# Designing a minibinder against a bacterial phosphoesterase

The target is a bacterial phosphoesterase, or possibly one domain of it. Its binding site spans a short loop and several helical segments, with hydrophobic side chains lying among charged ones.

Target sequence: MSSKKILVLSDSHGHLGFIADILKIELDNVDMVVHLGDAWFDMKPFIRQIKEKQKEIMMIRGNIDEMRGDPNTPFIPEVENIEINQKKIMLTHGHLFEVHNNIEKLKFAAFSNGSKIVLFGHTHQPMAKEMNGILFFNPGAVEDGIYAIISVGESTSYKHFKLKNLI

Starting minibinder, 77 residues: PSERLMREFRRNAGDTKSVLMDAAEERGVDPEVAERLFREYARKALKVVLEDEGDEEKTLYEVRRTFHNMWNEFEEL

Predicted structure:
């Protein structure tokens, strides 16, 4: 049984320095980096570094990423699914499901999709709540210095972190 | 441009320069070449800010897109 540690980032809003600091601390400790949007291109300076350390990277399009049709922007999905240890994980920014109001649309989509874990952002609010056998997880916002690590294996564990000395 | 717009521009540009110089060092790119590249795109991004027409979120998005183009050029070095 293998597990995978995922560094979960979201809502960086141009705070490249925070991303750099988080990667200095955590990149060697994780197998995969996920950025849930707003904005995926904040990861651009770091993609090569991540791949050179043989870590996986997934990026999700958020609501401020809606400049569709830009020929210089690579395809970045609005919703993506991965599977780890037979658990289907849904990745989304959350804006398409109106999560700033409540998560009912997201819950319905996750259930219909067969998801066991949903990683989402947009609200800037850290969250870890299990509902009907599905974990709904928000890492918080990188612009607030907040991120998370989730370990997905036979069981699932997680922790939220905040960068120290943010002033 | 508003105080908020200028503050966010300065922060984004400062972060961009710091990350670029670190990346240049890691990749063995001449720091003078990296600094000239930054200055070129910082000037372009400042122009975007100075030409703001009152939609700060659109302007900040265009600043970030300007620096995205800088990163594309840096990857070719």
């Amino acid at each position: 049984m293998s597990s995978k540690k995922i560094l979960v980032l979201s809502d960086s809003h141009g705070h490249l320095g925070f991303i750099a600091d988080i990667l200095k601390i955590e990149l060697d400790n994780v197998d995969m980096v996920v950025h849930l949007g707003d904005a995926w291109f904040d990861m651009k300076p770091f993609i090569r570094q991540i791949k050179e350390k043989q870590k996986e990277i997934m990026m999700i399009r958020g609501n401020i990423d809606e400049m569709r049709g830009d020929p210089n922007t690579p395809f970045i999905p609005e919703v993506e699914n991965i599977e780890i240890n037979q658990k289907k994980i849904m990745l989304t920014h959350g804006h398409l499901f109106e999560v700033h109001n409540n998560i009912e649309k997201l819950k319905f989509a996750a259930f219909s999709n067969g998801s066991k874990i949903v990683l989402f952002g947009h609200t800037h609010q850290p969250m870890a709540k299990e509902m009907n056998g599905i974990l709904f997880f928000n890492p918080g916002a990188v612009e607030d210095g907040i991120y998370a690590i989730i370990s997905v294996g036979e069981s699932t564990s997680y922790k939220h972190f905040k960068l120290k000395n943010l002033i | 441009p508003s105080e908020r717009l200028m503050r966010e521009f300065r922060r984004n540009a400062g972060d961009t320069k710091s990350v670029l110089m670190d990346a240049a060092e890691e990749r063995g790119v001449d720091p003078e070449v990296a600094e000239r590249l930054f200055r070129e795109y910082a000037r372009k991004a400042l122009k975007v800010v100075l030409e703001d027409e009152g939609d700060e979120e659109k302007t900040l998005y265009e600043v970030r897109r300007t620096f995205h183009n800088m990163w594309n050029e840096f990857e070719e070095l």

On the target, the loop H13–H15 leads into L16 and G17. W40, F41, P45 and F46 offer nonpolar surface beside K44 and R48, and I64, M67 and R68 extend the site. The binder meets it with helices 1 and 3.

All structures and binding effects described here are computed, and none has been measured. Each mutant is made from the best design so far, called the baseline, and compared with it. Replacements are always in the binder.

## Helix 3 and the surface around target F41 and K44

Are Y61F, R65Y and W71M together tolerated without loss of affinity? No, affinity is predicted to fall. In the baseline, these helix 3 residues all reach the target: Y61 rests on its F41 and M67, R65 forms a salt bridge with its D70, and W71 covers its K44 and P45. The mutant gives up a hydroxyl, a positive charge and a broad ring, but it cannot be placed reliably on the target, so the cause is unclear.

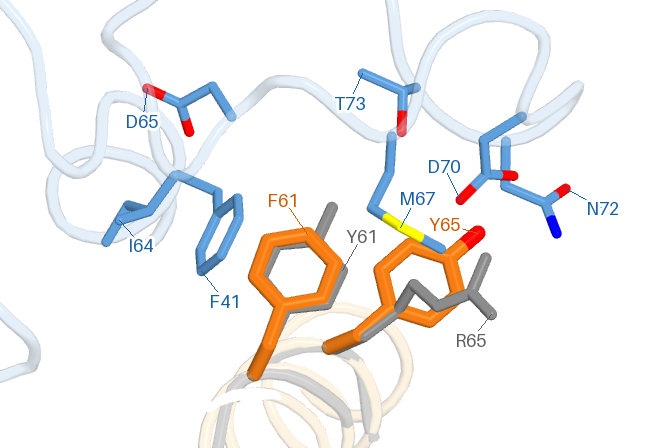
Y61F and R65Y overlaid on the baseline pose near target F41, M67 and D70, with old side chains gray, new ones orange and target residues blue. Throughout, dashed lines are the polar contacts of just the one model drawn; the description keeps to bonds found in a majority of the models.

Up, down or flat: where do E26G and N72H take binding? Sharply down, in the prediction, with no dependable bound structure. Binder E26, in helix 1, starts near the like-charged target E52, while binder N72 hydrogen-bonds to target K44. Glycine may destabilize the helix, and histidine may fail to reproduce the hydrogen bond.

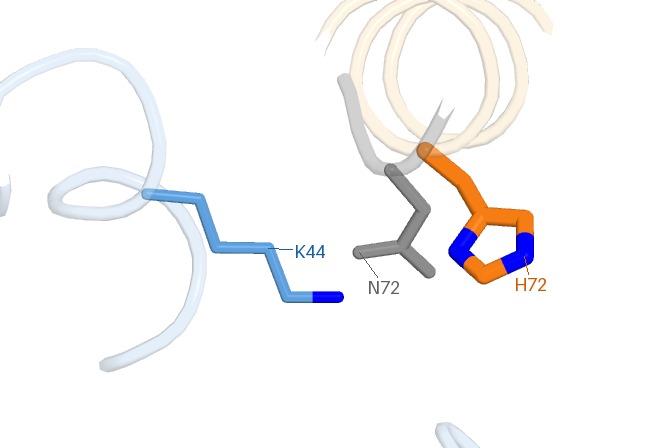
Binder N72H beside target K44.

Is H68F worth synthesizing if the goal is tighter binding? Very likely, as the predicted gain is large. Binder H68, in helix 3, lies against target W40, F41 and K44. Phenylalanine keeps those partners and also reaches target P74. A nonpolar ring probably suits the aromatic neighbors and the lysine's hydrocarbon stem better than polar histidine does. H68F joins the baseline.

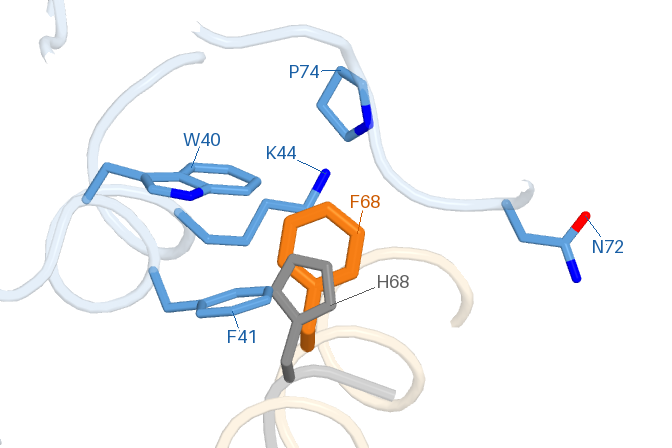
H68F among target W40, F41, K44 and P74.

Should R65Y with N69Q enhance or reduce affinity? It is expected to do neither, and the baseline stands. Tyrosine trades the salt bridge to target D70 for a hydrogen bond and also meets target F41 and R68. Binder position 69 makes no lasting contact either way. Elsewhere, binder E62 gains a salt bridge to target R68, while binder R11 loses its hydrogen bond to target H15. Gains and losses may cancel.

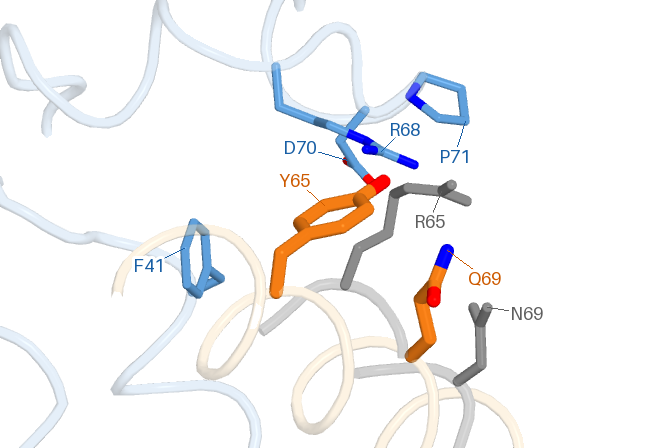
R65Y and N69Q with target F41, R68 and D70.

True or false: Y61G with W71F would boost affinity? False; predicted affinity drops steeply. Glycine abandons the tyrosine's contacts with target F41 and M67 and may loosen helix 3. At binder position 71, the smaller ring keeps target P45 but exchanges K44 for L16, and binder V19 also comes to touch P45. Losing the tyrosine is the likelier cause, though the replacements are not separated here.

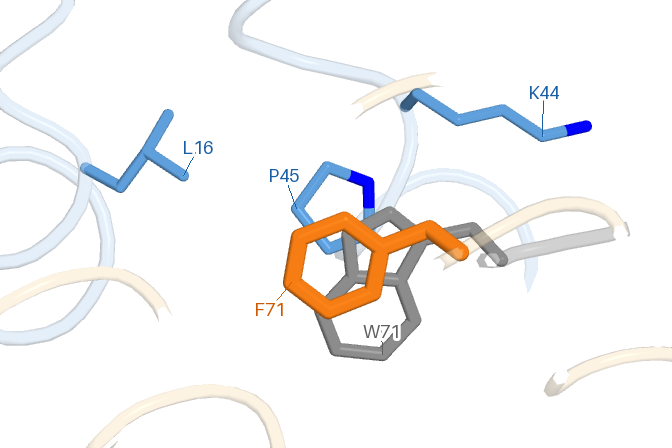
W71F with target L16, K44 and P45.

Can the binder take R65Y alone without losing affinity? Yes, with modelled affinity about unchanged, so the baseline is kept. The salt bridge to target D70 again becomes a hydrogen bond, and the ring leans on target R68 and D70. That charge pair appears dispensable when other contacts take its place.

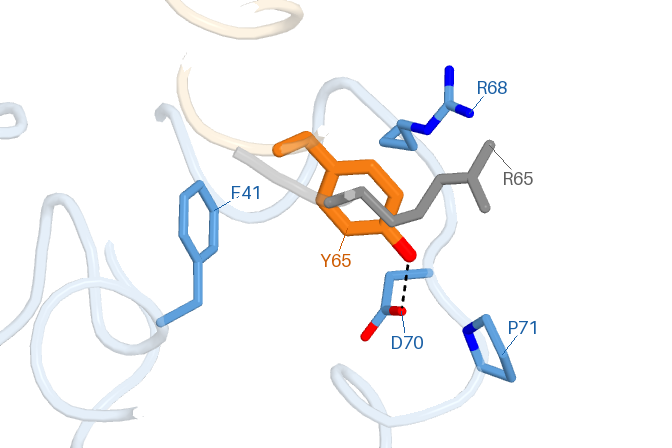
R65Y near target F41, R68 and D70.

Does binding go up, go down or stay flat with E26R and E75V? It is predicted to go far down, and no trustworthy pose emerges. Binder E26 has no stable target partner in this baseline, but binder E75, in helix 3, forms a salt bridge with target R48. Valine cannot pair with that charge, and an added arginine might repel it.

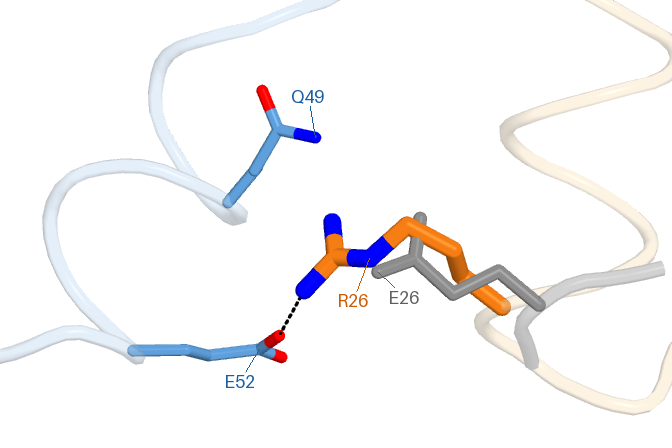
E26R with target Q49 and E52.

Would E26L with F68L be worth making for tighter binding? No, it is predicted to bind more weakly. Binder position 26 stays clear of the target. At binder position 68, leucine retains target K44 but loses W40, F41 and P74, suggesting that a branched side chain cannot cover this surface as a flat ring does. Binder R11 also loses its hydrogen bond to target H15, and binder W71 parts from target K44.

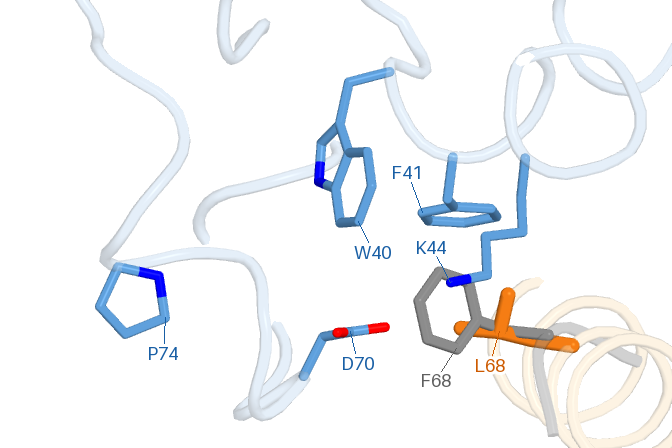
F68L with target W40, F41, K44 and P74.

Is the combination of V29I, R65Y and W71F affinity-enhancing or affinity-reducing? It is expected to be enhancing, and all three enter the baseline. Binder position 29, in a loop, has no steady contact before or after. Y65 lies against target R68 and D70 in place of the salt bridge. F71 shifts from target K44 toward L16 while keeping P45, which binder V19 now touches too. Since R65Y alone is neutral, better nonpolar packing around F71 is a plausible explanation, but V29I or a joint effect could be responsible.

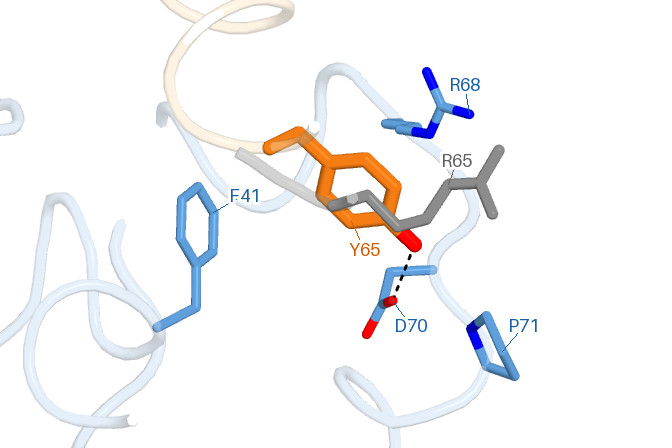
R65Y alongside target F41, R68, D70 and P71.

True or false: N12E, Y65F and F68M would strengthen binding? False; computed affinity is much lower. Binder N12, in helix 1, only grazes target G14, and glutamate makes no steady contact. F65 keeps target R68 but exchanges D70 for F41 and G69. M68 holds target F41 and reaches L16, leaving W40 and K44. Binder D15 also loses its hydrogen bond to the target G17 backbone. New contacts, including a salt bridge from binder D22 to target K24, apparently fail to compensate.

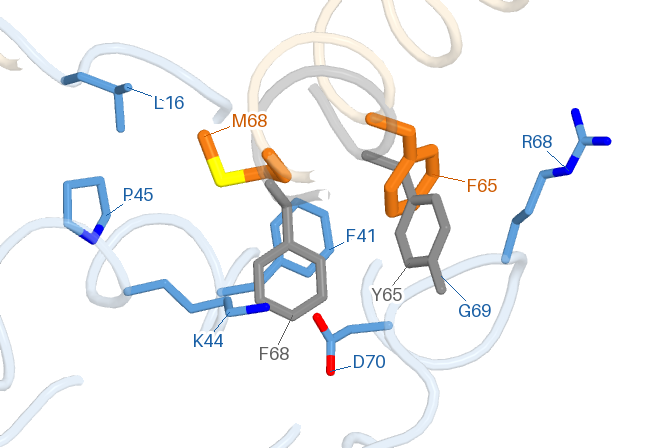
Y65F and F68M with target L16, F41, K44 and R68.

Does affinity survive E8Q together with F68L? No, a large loss is predicted. Binder position 8, in helix 1, engages the target in neither form. Leucine at 68 keeps target F41 but loses W40 and K44. Binder R11, D15 and Y61 also lose contacts with target H15, G17 and F41, respectively. F68L is not isolated, but its recurrence in weaker mutants points to the missing ring.

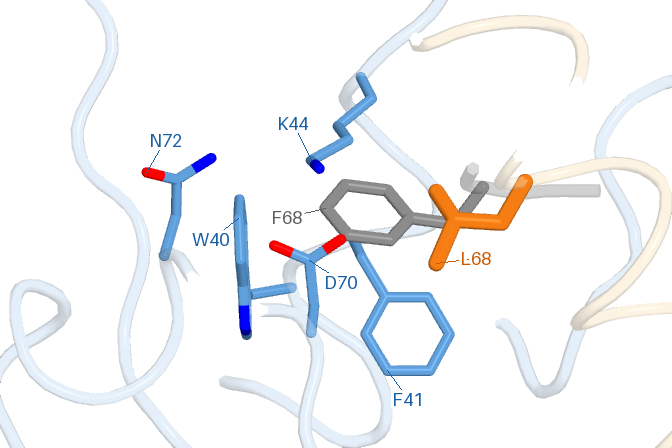
F68L beside target W40, F41 and K44.

## Helix 1 and the edge around target R48

Up, down or flat: what do D22W and E75Y do to binding? Down, by a wide predicted margin. Binder D22, in helix 1, just brushes target K24, whereas tryptophan spreads over target A20, L23, K24, F46 and Q49. Y75 touches target R48 and Q49 but forfeits the salt bridge. Binder R27 leaves target R48 to pair with E52, binder V19 loses target P45, and binder R64 leaves target H13 and nears the like-charged R68. The added bulk may displace the binder, so touching more surface need not help.

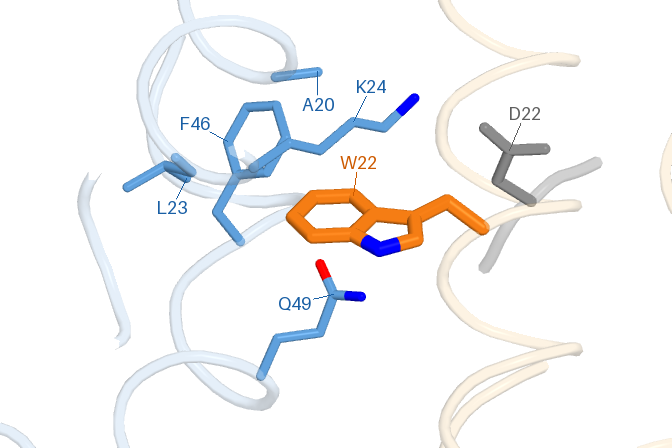
D22W with target A20, L23, K24, F46 and Q49.

Does a mutant with T16F, R27D and Y65L merit synthesis as a tighter binder? No, it is predicted to bind far worse. In the baseline, binder T16 skims target L16, binder R27 lies against target R48 despite their shared charge, and binder Y65 meets target R68 and D70. Aspartate might seem a natural partner for R48, but the mutant's placement is too uncertain for contacts to explain the result.

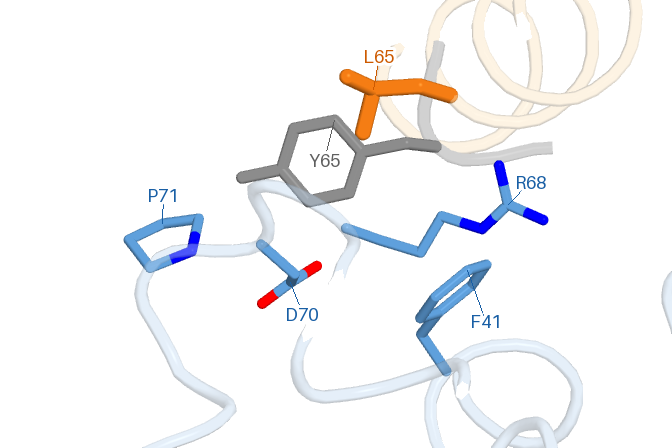
Y65L near target F41, R68 and D70.

## The region around target G14, L16 and P45

Are T16R and E26A likely to raise or lower affinity? They are expected to raise it, and both join the baseline. Where threonine hardly reaches target L16, arginine lies along target G14 and L16 and hydrogen-bonds to the G14 backbone. Binder D15 shifts its packing from target G17 to L16 and gains a hydrogen bond to the L16 backbone. Arginine's reach probably helps, though alanine, which sacrifices only a faint contact with target Q49, may also stabilize helix 1.

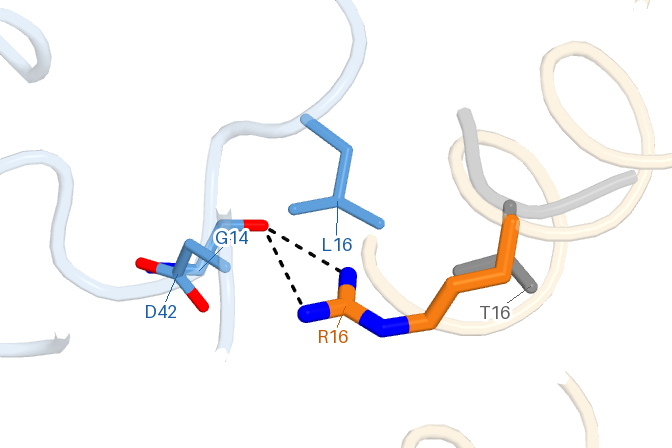
T16R with target G14, L16 and D42.

True or false: F71M would improve affinity? False; modelled affinity falls a long way, and the binding geometry becomes uncertain. Binder F71 reaches from helix 3 to target L16 and P45. Methionine is also hydrophobic, so the shape and rigidity of the ring seem to matter.

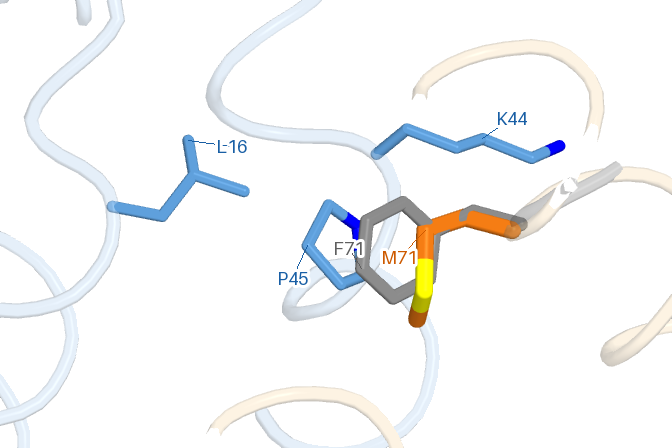
F71M overlaid on the baseline pose, with target L16, K44 and P45.

Is V19E tolerated with affinity intact? No, the predicted loss is severe. Binder V19, in helix 1, nestles against target L16, P45 and F46. The mutant has no reliable pose to inspect, but burying a carboxylate among these nonpolar residues would probably strip it of water without supplying a partner.

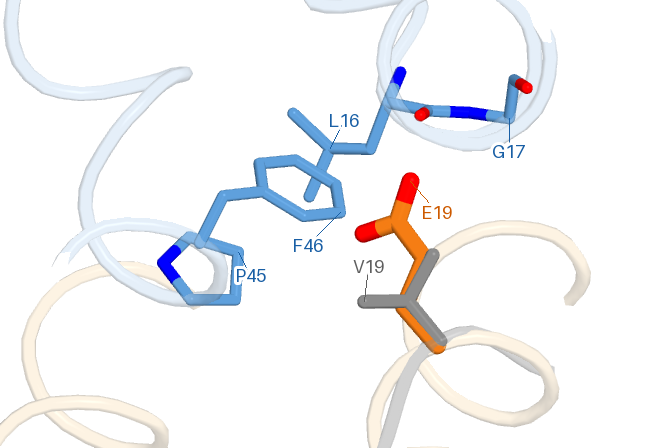
V19E overlaid on the baseline pose, with target L16, P45 and F46.

Do D15I, R27A and E75L move binding up or down, or leave it flat? Far down, according to the computation, with no well-defined complex. Binder D15 hydrogen-bonds to the backbone of target L16 and G17, while binder R27 and E75 meet target R48 through packing and a salt bridge, respectively. Nonpolar side chains cannot make those polar bonds, a likely cost, though each replacement's share is unknown.

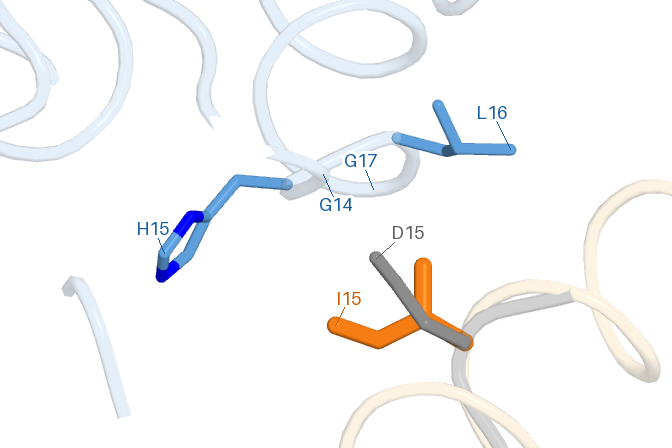
D15I overlaid on the baseline pose, with target G14, H15, L16 and G17.

## The whole interface

The best design carries T16R, E26A, V29I, R65Y, H68F and W71F. It is predicted to bind far better than the starting design, and its interface is modelled with confidence.

Final sequence: PSERLMREFRRNAGDRKSVLMDAAEARGIDPEVAERLFREYARKALKVVLEDEGDEEKTLYEVRYTFFNMFNEFEEL

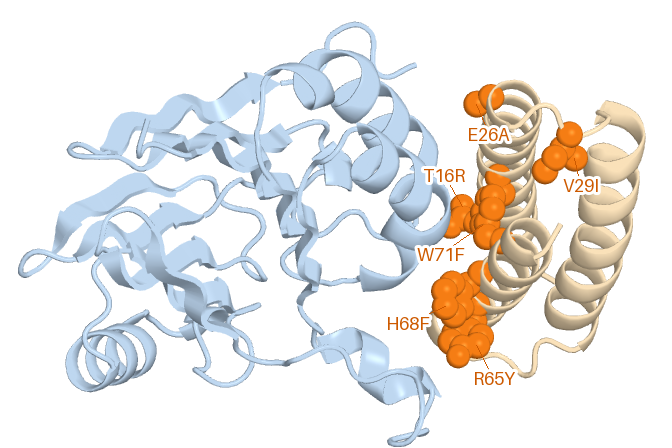
The final complex, with the target pale blue, the binder pale orange and side chains that differ from the start as orange spheres.

The predictions favor a nonpolar center with aromatic rings. The clearest case is phenylalanine at binder position 68, against target W40, F41 and K44. Binder F71 and the small hydrophobic V19 cover target L16 and P45, with V19 also reaching F46. Binder Y61 extends the packing across target F41, I64, M67 and R68. Binder position 65 accepts either arginine or tyrosine.

Around that center, the favored design has well-placed polar groups. Binder D15 and R16 hydrogen-bond to the target backbone at G14, L16 and G17, and binder R11 and N72 to target H15 and K44. Binder E62 and E75 form salt bridges with target R68 and R48, respectively.

The predictions argue most directly against glutamate at binder position 19 and methionine at 71. With less certainty, because the replacements come in groups, they also disfavor leucine or methionine at 68, glycine within the helices, a bulky ring at 22, and removing the acids at 15 and 75.